# Trial by trial: an antibody Fv against a phage head completion protein

The target is the phage head completion protein from Vibrio parahaemolyticus.

Target sequence (unprefixed residues): MRKSALRHQITIKKPLGDAYSSSGEVLEWETVGKPYVDVKILTNKEQTGLDPNPYEVVQFNLPYHPAIENCGHGAVAVFRGRDYEITGIQNLGYLDKELAITARFNLHVQSYY

Starting Fv (heavy chain H: and light chain L:, each numbered sequentially): VH: EVQLQQSGPELVQPGASVKISCKTSGYNIRRGSMHWVKQSHGKSLEWIGGIYSDKGKLSYKQSFKDKATLTVDKSSSTAYMELNSLTSEDSAVYYCATSNSSYWGQGTLVTVSA VL: DILLTQSPAILSVSPGERVSFSCRASQSVRYDLHWFQQRINGSPRLLIEYNDDLKSGIPSRFSGSGSGTDFTLTINSVESEDIADYYCQQNYSDVYTFGSGTKLEIK

Here is the predicted structure of the unmutated complex.
């Protein structure tokens, strides 16, 4: 991956220990990293208000770092003010050179529940 | 509240080994990492290595690869560093610290007697 | 390994003065540069992570700036409790490194 393609800075954070509210909200976060990334949109672009529960799915590509590879369950990527739930992290080719992070955000602005 | 409690001071002979413990509370060691730092008297901080418990990844400064062994006991939430073949140059305070180095243990003094 | 060079080794200032600590990296670490305070007989304490993110509980008189290879920690108005050693650290590489430190003295 060329470093010139890494145009966006994101914050990767994870829950700190047992710091949850009584409703299960995370009370305290630990910053795992603030890498510069390449962003690719993976979501179906035809979601024009017909789907009551659409997700925006993105892929972040970034240089390898073991702290990011190992951030674990419950981690989020903060991008442009949104907390994207990290659903997968791939060590491309298992080469310890590049990570691909898949993350999602529920874009639905109508109340449907 | 994250707390890191290290084992007590060690006075040891040259050539021996020591195993320093770092017991965590309020920190998810199973999905976190633990880093170890050396500070010789009157000197700067020197990173030794880190262990990332989620996938068991290890990273060491090259000068410590044959000196230090990092492990984690997930059931007791305790990280360990073993130092082998001790010399007087290994006399220092050793710290454990969490992933982002936000929380540090109190330090463990290791003194290698002449 | 990425070398972090801190200068000067000792800063001596009066209370209320502005002071700046310099850290230079041997190669770019982008923004992955962190600042620590260590008081005598104490453990290191994280002040600022990722160049300019002030940690919770750290006084607002502390700030960080820079990028790439040149970084600065600034105390806007030095107080007596700020007597300590200050270290920079990078985690851009999977082999972390610390600077040699700068001692702050207050007269």
């Amino acid at each position: 991956m060329r470093k010139s393609a890494l145009r966006h800075q994101i914050t990767i954070k994870k829950p700190l220990g047992d710091a949850y509210s009584s409703s299960g909200e995370v009370l305290e976060w630990e910053t795992v990293g603030k890498p510069y990334v390449d962003v690719k949109i993976l979501t179906n672009k035809e979601q024009t208000g017909l789907d009551p529960n659409p997700y925006e799915v993105v892929q972040f590509n970034l240089p390898y770092h073991p702290a990011i590879e190992n951030c674990g369950h419950g981690a989020v990527a903060v991008f442009r003010g949104r907390d994207y739930e990290i659903t997968g992290i791939q060590n491309l080719g298992y080469l310890d050179k590049e990570l691909a992070i898949t993350a999602r955000f529920n874009l639905h602005v109508q109340s449907y529940y | 509240e994250v707390q890191l409690q290290q084992s007590g001071p060690e006075l040891v002979q040259p050539g021996a080994s020591v195993k320093i413990s770092c017991k965590t509370s309020g920190y998810n060691i199973r999905r976190g990492s633990m880093h170890w730092v050396k500070q010789s008297h009157g000197k700067s901080l020197e990173w030794i290595g880190g262990i990332y418990s989620d996938k068991g990844k290890l990273s060491y400064k090259q000068s410590f690869k044959d000196k230090a062994t990092l492990t984690v006991d997930k059931s007791s939430s305790t990280a360990y560093m073993e130092l082998n073949s001790l010399t007087s140059e290994d006399s220092a305070v050793y710290y454990c610290a969490t992933s982002n180095s936000s929380y540090w243990g109190q330090g463990t003094l290791v003194t290698v007697s002449a | 390994d990425i070398l972090l060079t801190q200068s000067p080794a000792i800063l001596s200032v009066s209370p209320g003065e502005r002071v700046s600590f310099s850290c230079r990296a041997s190669q770019s670490v982008r923004y992955d540069l962190h600042w620590f305070q260590q008081r005598i007989n104490g453990s290191p304490r994280l002040l600022i992570e990722y160049n300019d993110d002030l940690k919770s509980g750290i006084p607002s008189r502390f700030s960080g700036s820079g990028s790439g290879t040149d970084f600065t920690l600034t105390i806007n108005s030095v107080e007596s409790e700020d007597i300590a050693d200050y270290y920079c650290q990078q985690n851009y590489s999977d082999v972390y490194t610390f600077g040699s430190g700068t001692k702050l003295e207050i007269k």

Every structure here, and every gain, loss or tie in binding, is computed rather than measured.

## Trial 1

Q: What do H:p.Tyr52Val in CDR-H2 and L:p.Ser93Gln in CDR-L3 do to the starting design?

A: Predicted binding is far weaker. In the baseline, H:Tyr52 rests against Pro66, Ala67 and Asn70 in a target helix, while L:Ser93 grazes His65. The variant cannot be placed reliably. Valine may be too short to replace the ring, though glutamine could also contribute.

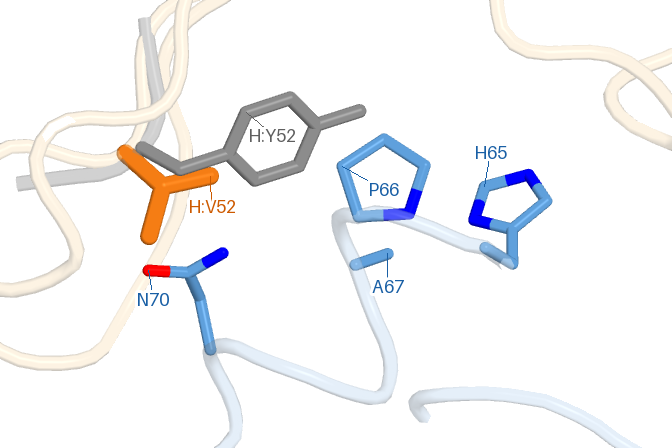
H:p.Tyr52Val overlaid on the baseline pose near Pro66, Ala67 and Asn70, with the old side chain gray, the new orange and target residues blue. Here and below, any dashes link polar atoms that lie close in one sampled model; the description keeps to bonds found in a majority of the models.

## Trial 2

Q: How does the baseline respond to H:p.Asn28Tyr, L:p.Arg30Phe and L:p.Tyr96Thr?

A: The set is expected to reduce affinity. H:Tyr28 in CDR-H1 trades a faint touch on Gly17 for contact with Asp18, and L:Phe30 in CDR-L1 still meets Tyr36. However, the smaller L:Thr96 in CDR-L3 gives up His65, and H:Arg31 stops leaning on His73. These losses may outweigh the gain.

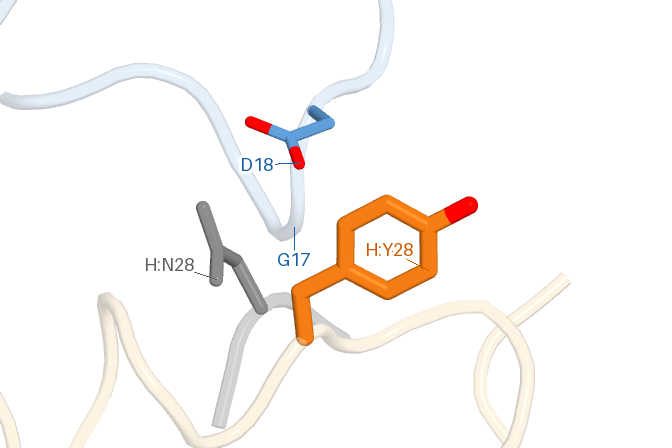
H:p.Asn28Tyr beside target Gly17 and Asp18.

## Trial 3

Q: What follows from H:p.Tyr27Trp and H:p.Arg31Tyr in CDR-H1, with L:p.Tyr50Val in CDR-L2?

A: They are predicted to impair binding severely, leaving no dependable pose. Baseline H:Tyr27 touches Leu16, and H:Arg31 hydrogen-bonds to Lys14 and His73. L:Tyr50 lies along the strand and loop at Thr31, Gly33 and Lys34, hydrogen-bonding to the Val32 backbone. Valine probably cannot cover that stretch, but its effect is not isolated.

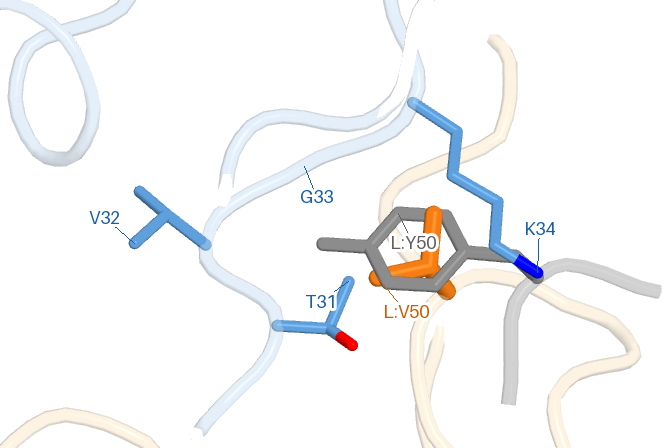
L:p.Tyr50Val beside target Thr31 to Lys34.

## Trial 4

Q: What about H:p.Tyr27Ile, L:p.Tyr50Arg and L:p.Tyr96Thr?

A: Predicted binding is much weaker. Rings that lay against Leu16, the Thr31 to Lys34 stretch and His65 disappear together, and the pose becomes uncertain. Arginine has length but lacks tyrosine's broad aromatic face, and it might also repel Lys34.

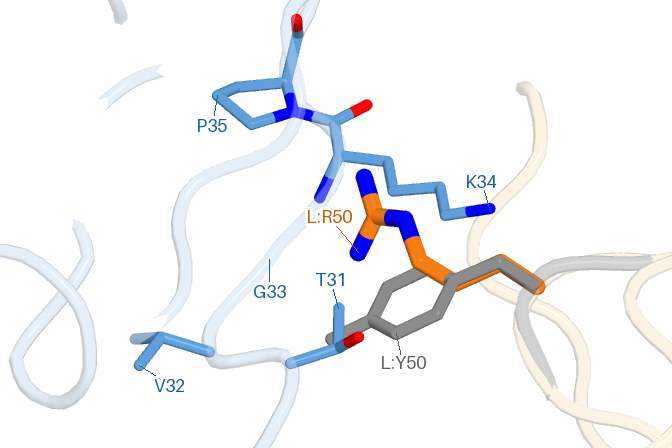
L:p.Tyr50Arg overlaid on the baseline pose near target Thr31 to Pro35.

## Trial 5

Q: How do L:p.Tyr50Asp, L:p.Tyr92Glu and L:p.Tyr96Thr fare?

A: A large drop in affinity is expected. The Fv finds no trustworthy placement without L:Tyr50, L:Tyr96 and CDR-L3's L:Tyr92, which only brushed Lys3 and His65. Aspartate could in principle pair with Lys34, but results with valine, arginine and aspartate suggest the ring at L:50 matters more than charge. Each came with other replacements, so this remains an inference.

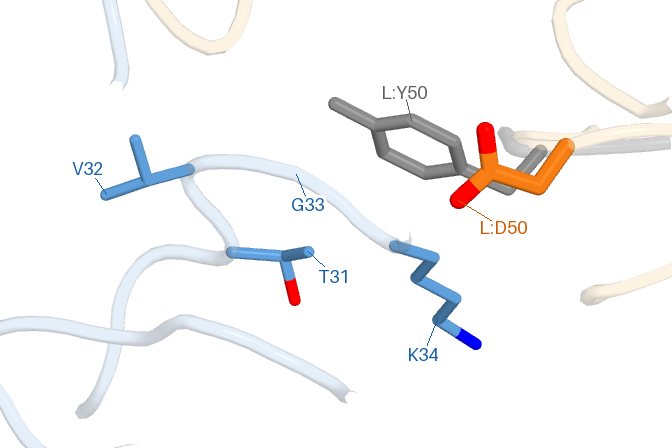
L:p.Tyr50Asp overlaid on the baseline pose near target Thr31 to Lys34.

## Trial 6

Q: What happens with H:p.Asn100Asp in CDR-H3 and L:p.Asp53Leu in CDR-L2?

A: The pair is predicted to impair binding greatly. Neutral H:Asn100 sat against Glu30, where aspartate would bring like charges together. Leucine cannot keep L:Asp53's salt bridge to Lys34. Either change could explain why no reliable complex emerges.

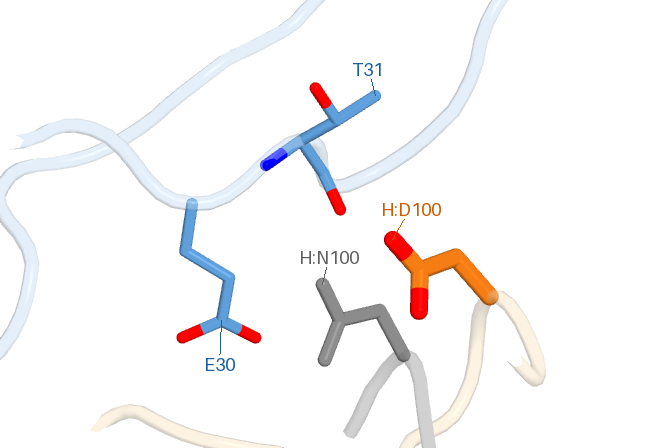
H:p.Asn100Asp beside target Glu30 and Thr31.

## Trial 7

Q: What comes of H:p.Asp54Ile in CDR-H2 and H:p.Ser102Arg in CDR-H3?

A: Predicted binding is stronger, and this becomes the baseline. H:Asp54 only rested against Asn70; H:Ile54 also reaches Cys71 and hydrogen-bonds to Asn70 through its backbone. H:Arg102 skims Glu28, where serine had no lasting contact.

Asn70 exchanges its contacts with H:Lys55 for bonds to the backbones of H:Arg31 and H:Gly32, while H:Lys57 gains a hydrogen bond to Tyr64. Both replacements make the Fv more positive, which may suit this acidic surface.

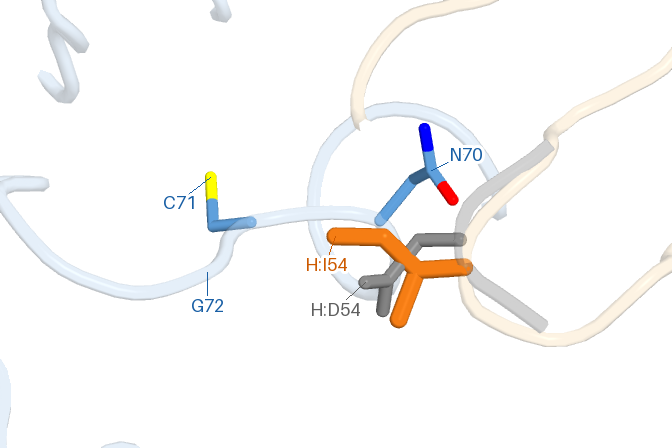
H:p.Asp54Ile beside target Asn70, Cys71 and Gly72.

## Trial 8

Q: What do H:p.Arg31Tyr, H:p.Tyr52Phe and H:p.Ser53Pro do together?

A: They are expected to enhance affinity, and all three carry forward. H:Tyr31 gives up arginine's bonds to Lys14, Asn70 and His73 and settles against Asp18. H:Phe52 keeps Pro66, Ala67 and Asn70, so the hydroxyl looks dispensable. H:Pro53, like serine, hardly meets Asn70 but may stiffen CDR-H2.

Nearby, H:Tyr27 reaches Gly17, and H:Asn28 swaps its packing there for a backbone-to-backbone hydrogen bond. H:Asn100 gains a bond to Glu30, while H:Gly32 loses its bond to Asn70. H:Tyr31 also appeared in trial 3, so the other replacements there look more responsible for that result.

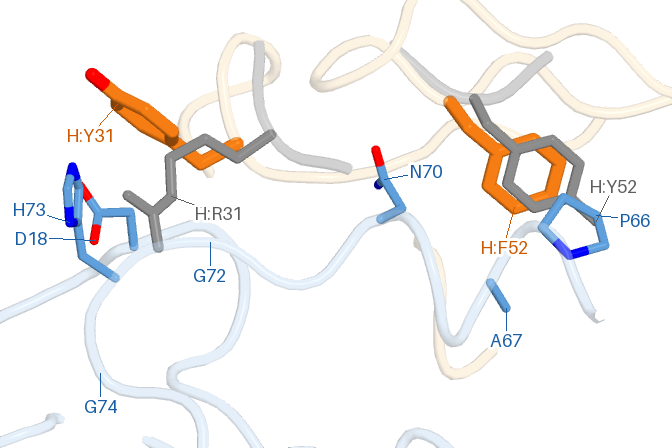
H:p.Arg31Tyr and H:p.Tyr52Phe with target Asp18, Pro66, Ala67 and Asn70.

## Trial 9

Q: How does the baseline take H:p.Phe52Ile and L:p.Ser93Gly?

A: Predicted binding is far weaker, with no credible pose. Isoleucine is hydrophobic but lacks the flat face that covered Pro66, Ala67 and Asn70. L:Ser93 now bonds to His65 through its backbone, and glycine may loosen that loop. As in trial 1, both positions change, so their effects cannot be separated.

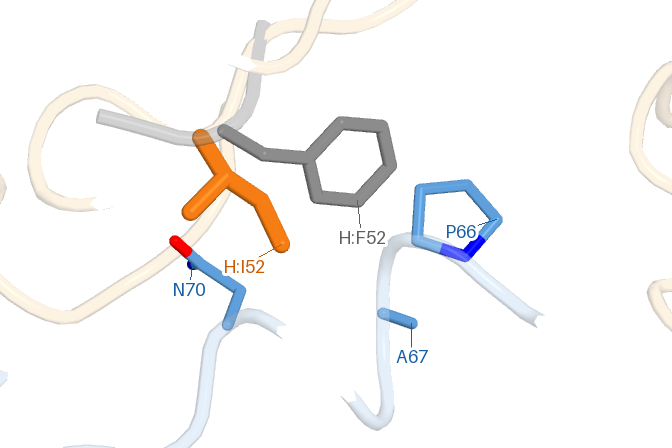
H:p.Phe52Ile overlaid on the baseline pose near target Pro66, Ala67 and Asn70.

## Trial 10

Q: What is the effect of H:p.Ile29Leu and H:p.Gly32Ala in CDR-H1, with L:p.Arg30Gln in CDR-L1?

A: The trio is predicted to improve binding and forms the new baseline. H:Ala32 meets Gly17, whereas glycine only grazed Asn70. L:Gln30 keeps the Tyr36 contact without arginine's positive charge near Lys3. H:Leu29, like isoleucine, has no persistent target contact. H:Tyr31 gains a backbone bond to Asn70 as H:Asn100 loses one to Glu30.

A closer fit and less repulsion may both help. Still, L:Phe30 also removed that charge in trial 2, and it did not offset the accompanying replacements.

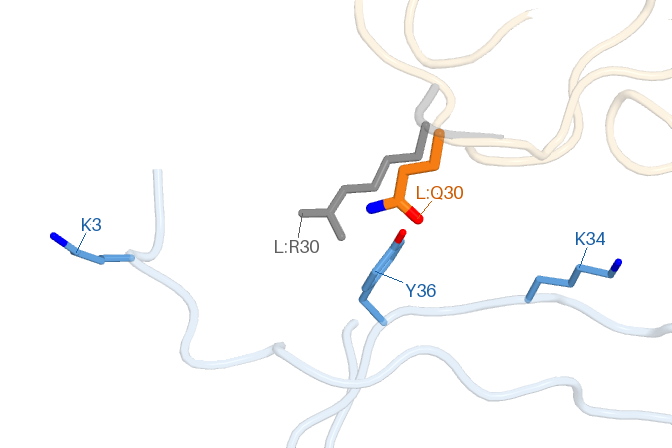
L:p.Arg30Gln among target Lys3, Lys34 and Tyr36.

## Trial 11

Q: Where do L:p.Asp94Tyr and L:p.Tyr96His, both in CDR-L3, lead?

A: They are expected to reduce affinity sharply. L:Tyr94 leaves aspartate's partner Pro66 and hydrogen-bonds to Asn70, while L:His96 loses His65. The Fv shifts, gaining contacts such as a bond from L:Asp32 to His65. But H:Phe52 leaves Pro66 and Ala67, and H:Tyr31 loses its Asn70 bond, which probably costs more.

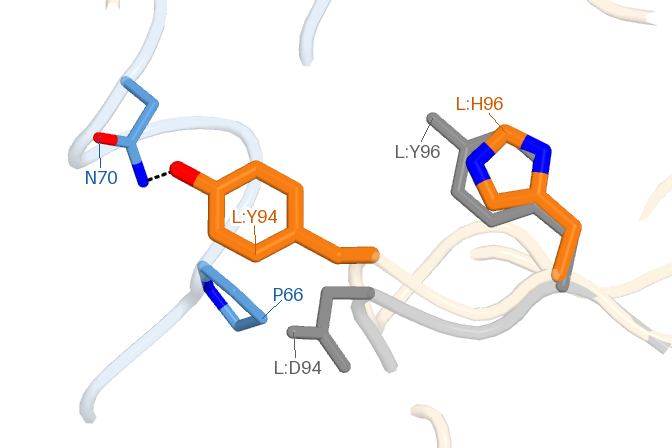
L:p.Asp94Tyr and L:p.Tyr96His near target Pro66 and Asn70, with the old binder overlaid on the variant's pose.

## Trial 12

Q: What results from H:p.Tyr31Met, L:p.Asp32Tyr and L:p.Tyr92Phe?

A: Predicted binding is essentially unchanged, so the baseline stays. H:Met31 retains Asp18 and the backbone bond to Asn70, and adds Gly72. In CDR-L1, L:Tyr32 turns a faint touch on Lys34 into contact with Gly33 and Lys34, plus a hydrogen bond to the latter's backbone. L:Phe92 brushes His65 as before, and H:Asn28 engages Asp18. The contacts do not explain the lack of gain.

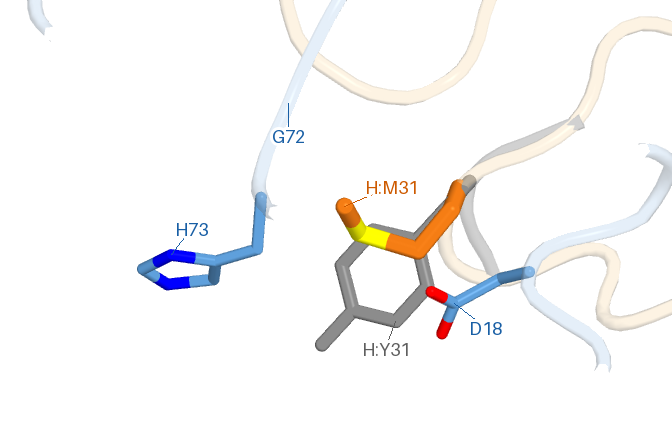
H:p.Tyr31Met beside target Asp18, Gly72 and His73.

## Trial 13

Q: What do H:p.Phe52Leu and H:p.Arg102Leu bring?

A: Predicted binding is much weaker. H:Leu52 loses all three of the ring's partners on the helix. H:Arg102 forms a salt bridge with Glu28 in this baseline, and leucine merely skims that residue. The Fv moves, and H:Tyr31 and H:Ile54 lose their Asn70 bonds. Shape and charge probably both matter.

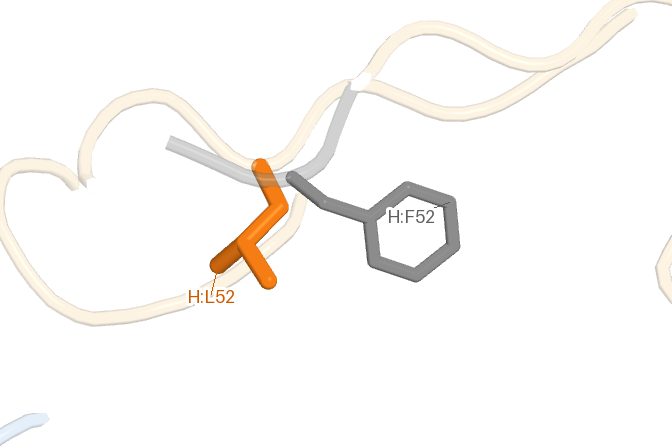
H:p.Phe52Leu, with the old binder overlaid on the variant's pose and no target residue near enough to draw.

## Trial 14

Q: How do H:p.Gly26Thr, H:p.Phe52Ser and H:p.Pro53Ser compare with the baseline?

A: They are predicted to impair binding heavily, and the pose is unresolved. H:Gly26 in CDR-H1 only grazed Gly17 and Ala19, as H:Pro53 did Asn70. Serine at H:53 was tolerated in earlier baselines, so losing the H:52 ring over the helix is a likelier cause, though threonine may contribute.

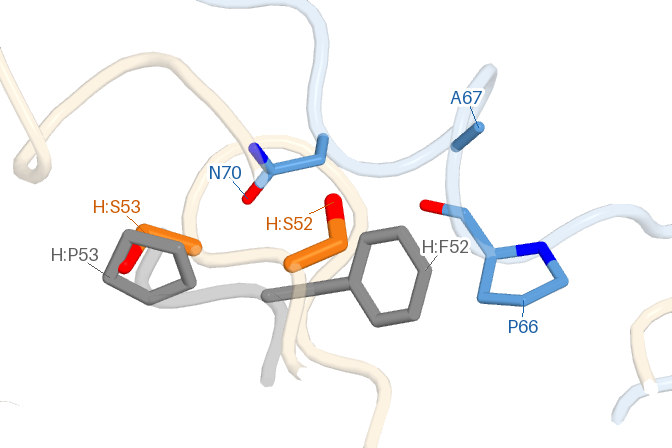
H:p.Phe52Ser and H:p.Pro53Ser overlaid on the baseline pose near target Pro66, Ala67 and Asn70.

## Trial 15

Q: What happens with H:p.Ser33Lys in CDR-H1 and L:p.Asp94Glu in CDR-L3?

A: Affinity is expected to fall steeply. H:Ser33 lightly touched Asn70 and L:Asp94 rested against Pro66; neither longer side chain holds a contact, perhaps for lack of room. The displaced Fv gains light-chain bonds to His65 and Thr31, but loses the links from H:Asn28 to Gly17, H:Tyr31 to Asn70 and H:Phe52 to Pro66.

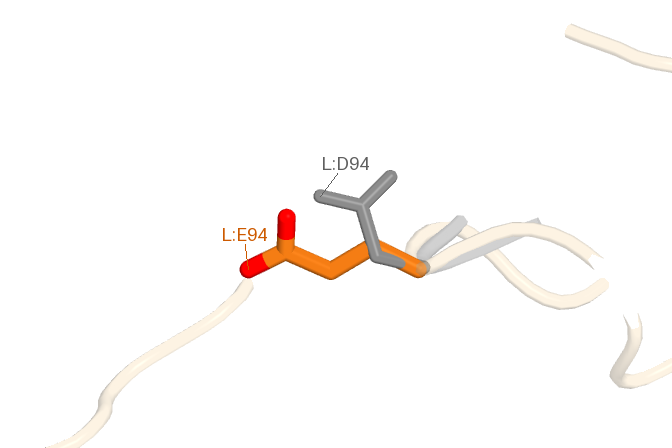
L:p.Asp94Glu, with the old binder overlaid on the variant's pose and no target residue near enough to draw.

## Trial 16

Q: What follows from H:p.Gly26Ile and L:p.Asp32Pro?

A: Predicted binding is far weaker. H:Ile26 still only brushes Gly17, and L:Pro32 loses a faint touch on Lys34. H:Tyr31 gains a bond to Lys14 and L:Tyr31 reaches Lys34 and Pro35, but H:Ala32, H:Asn100 and H:Tyr103 stop resting against Gly17, Glu30 and Glu28, respectively. Removing glycine or adding proline may distort the loops.

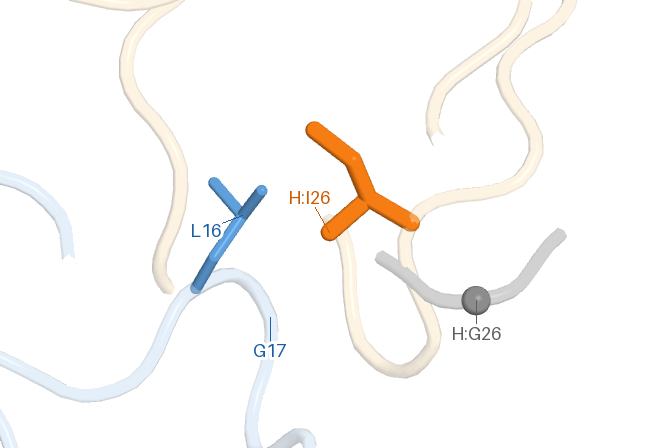
H:p.Gly26Ile beside target Leu16 and Gly17.

## What this target wants

The best design combines the replacements from trials 7, 8 and 10, and its predicted binding is far stronger than the starting design's.

Final Fv: VH: EVQLQQSGPELVQPGASVKISCKTSGYNLRYASMHWVKQSHGKSLEWIGGIFPIKGKLSYKQSFKDKATLTVDKSSSTAYMELNSLTSEDSAVYYCATSNSRYWGQGTLVTVSA VL: DILLTQSPAILSVSPGERVSFSCRASQSVQYDLHWFQQRINGSPRLLIEYNDDLKSGIPSRFSGSGSGTDFTLTINSVESEDIADYYCQQNYSDVYTFGSGTKLEIK

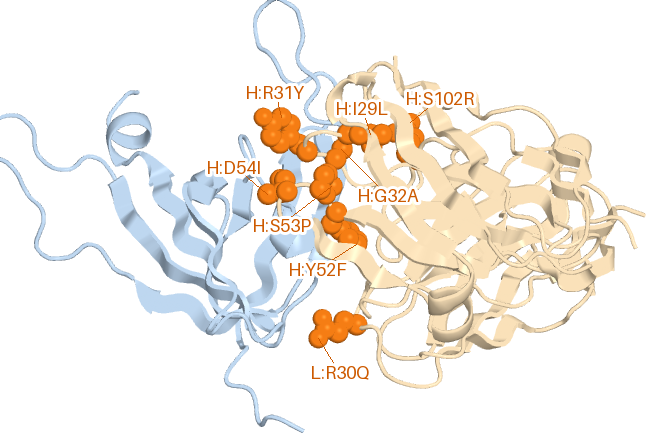
The final complex, with the target pale blue, the binder pale orange and side chains that differ from the start as orange spheres.

The predictions favor aromatic rings at H:52 over Pro66, Ala67 and Asn70, at L:50 along Thr31 to Lys34, and at L:96 against His65. Every variant lacking phenylalanine or tyrosine at one of these positions has weaker predicted binding, though always alongside other replacements.

Around them, the models favor H:Tyr27 and a small H:Ala32 against the Leu16 and Gly17 loop, tyrosine or perhaps methionine at H:31 by Asp18, and nonpolar H:Ile54 at Asn70. Backbone hydrogen bonds hold Gly17, His65 and Asn70. Charges complement the target, with H:Lys57 at Glu69 and Asp96, H:Arg102 at Glu28, and neutral L:Gln30 near Lys3.

The predictions argue against an acid facing Glu30, removing L:Asp53, longer side chains at H:33 or L:94, branched residues at H:26 and proline at L:32. They favor keeping the helix contacts intact over gaining new ones in a shifted pose.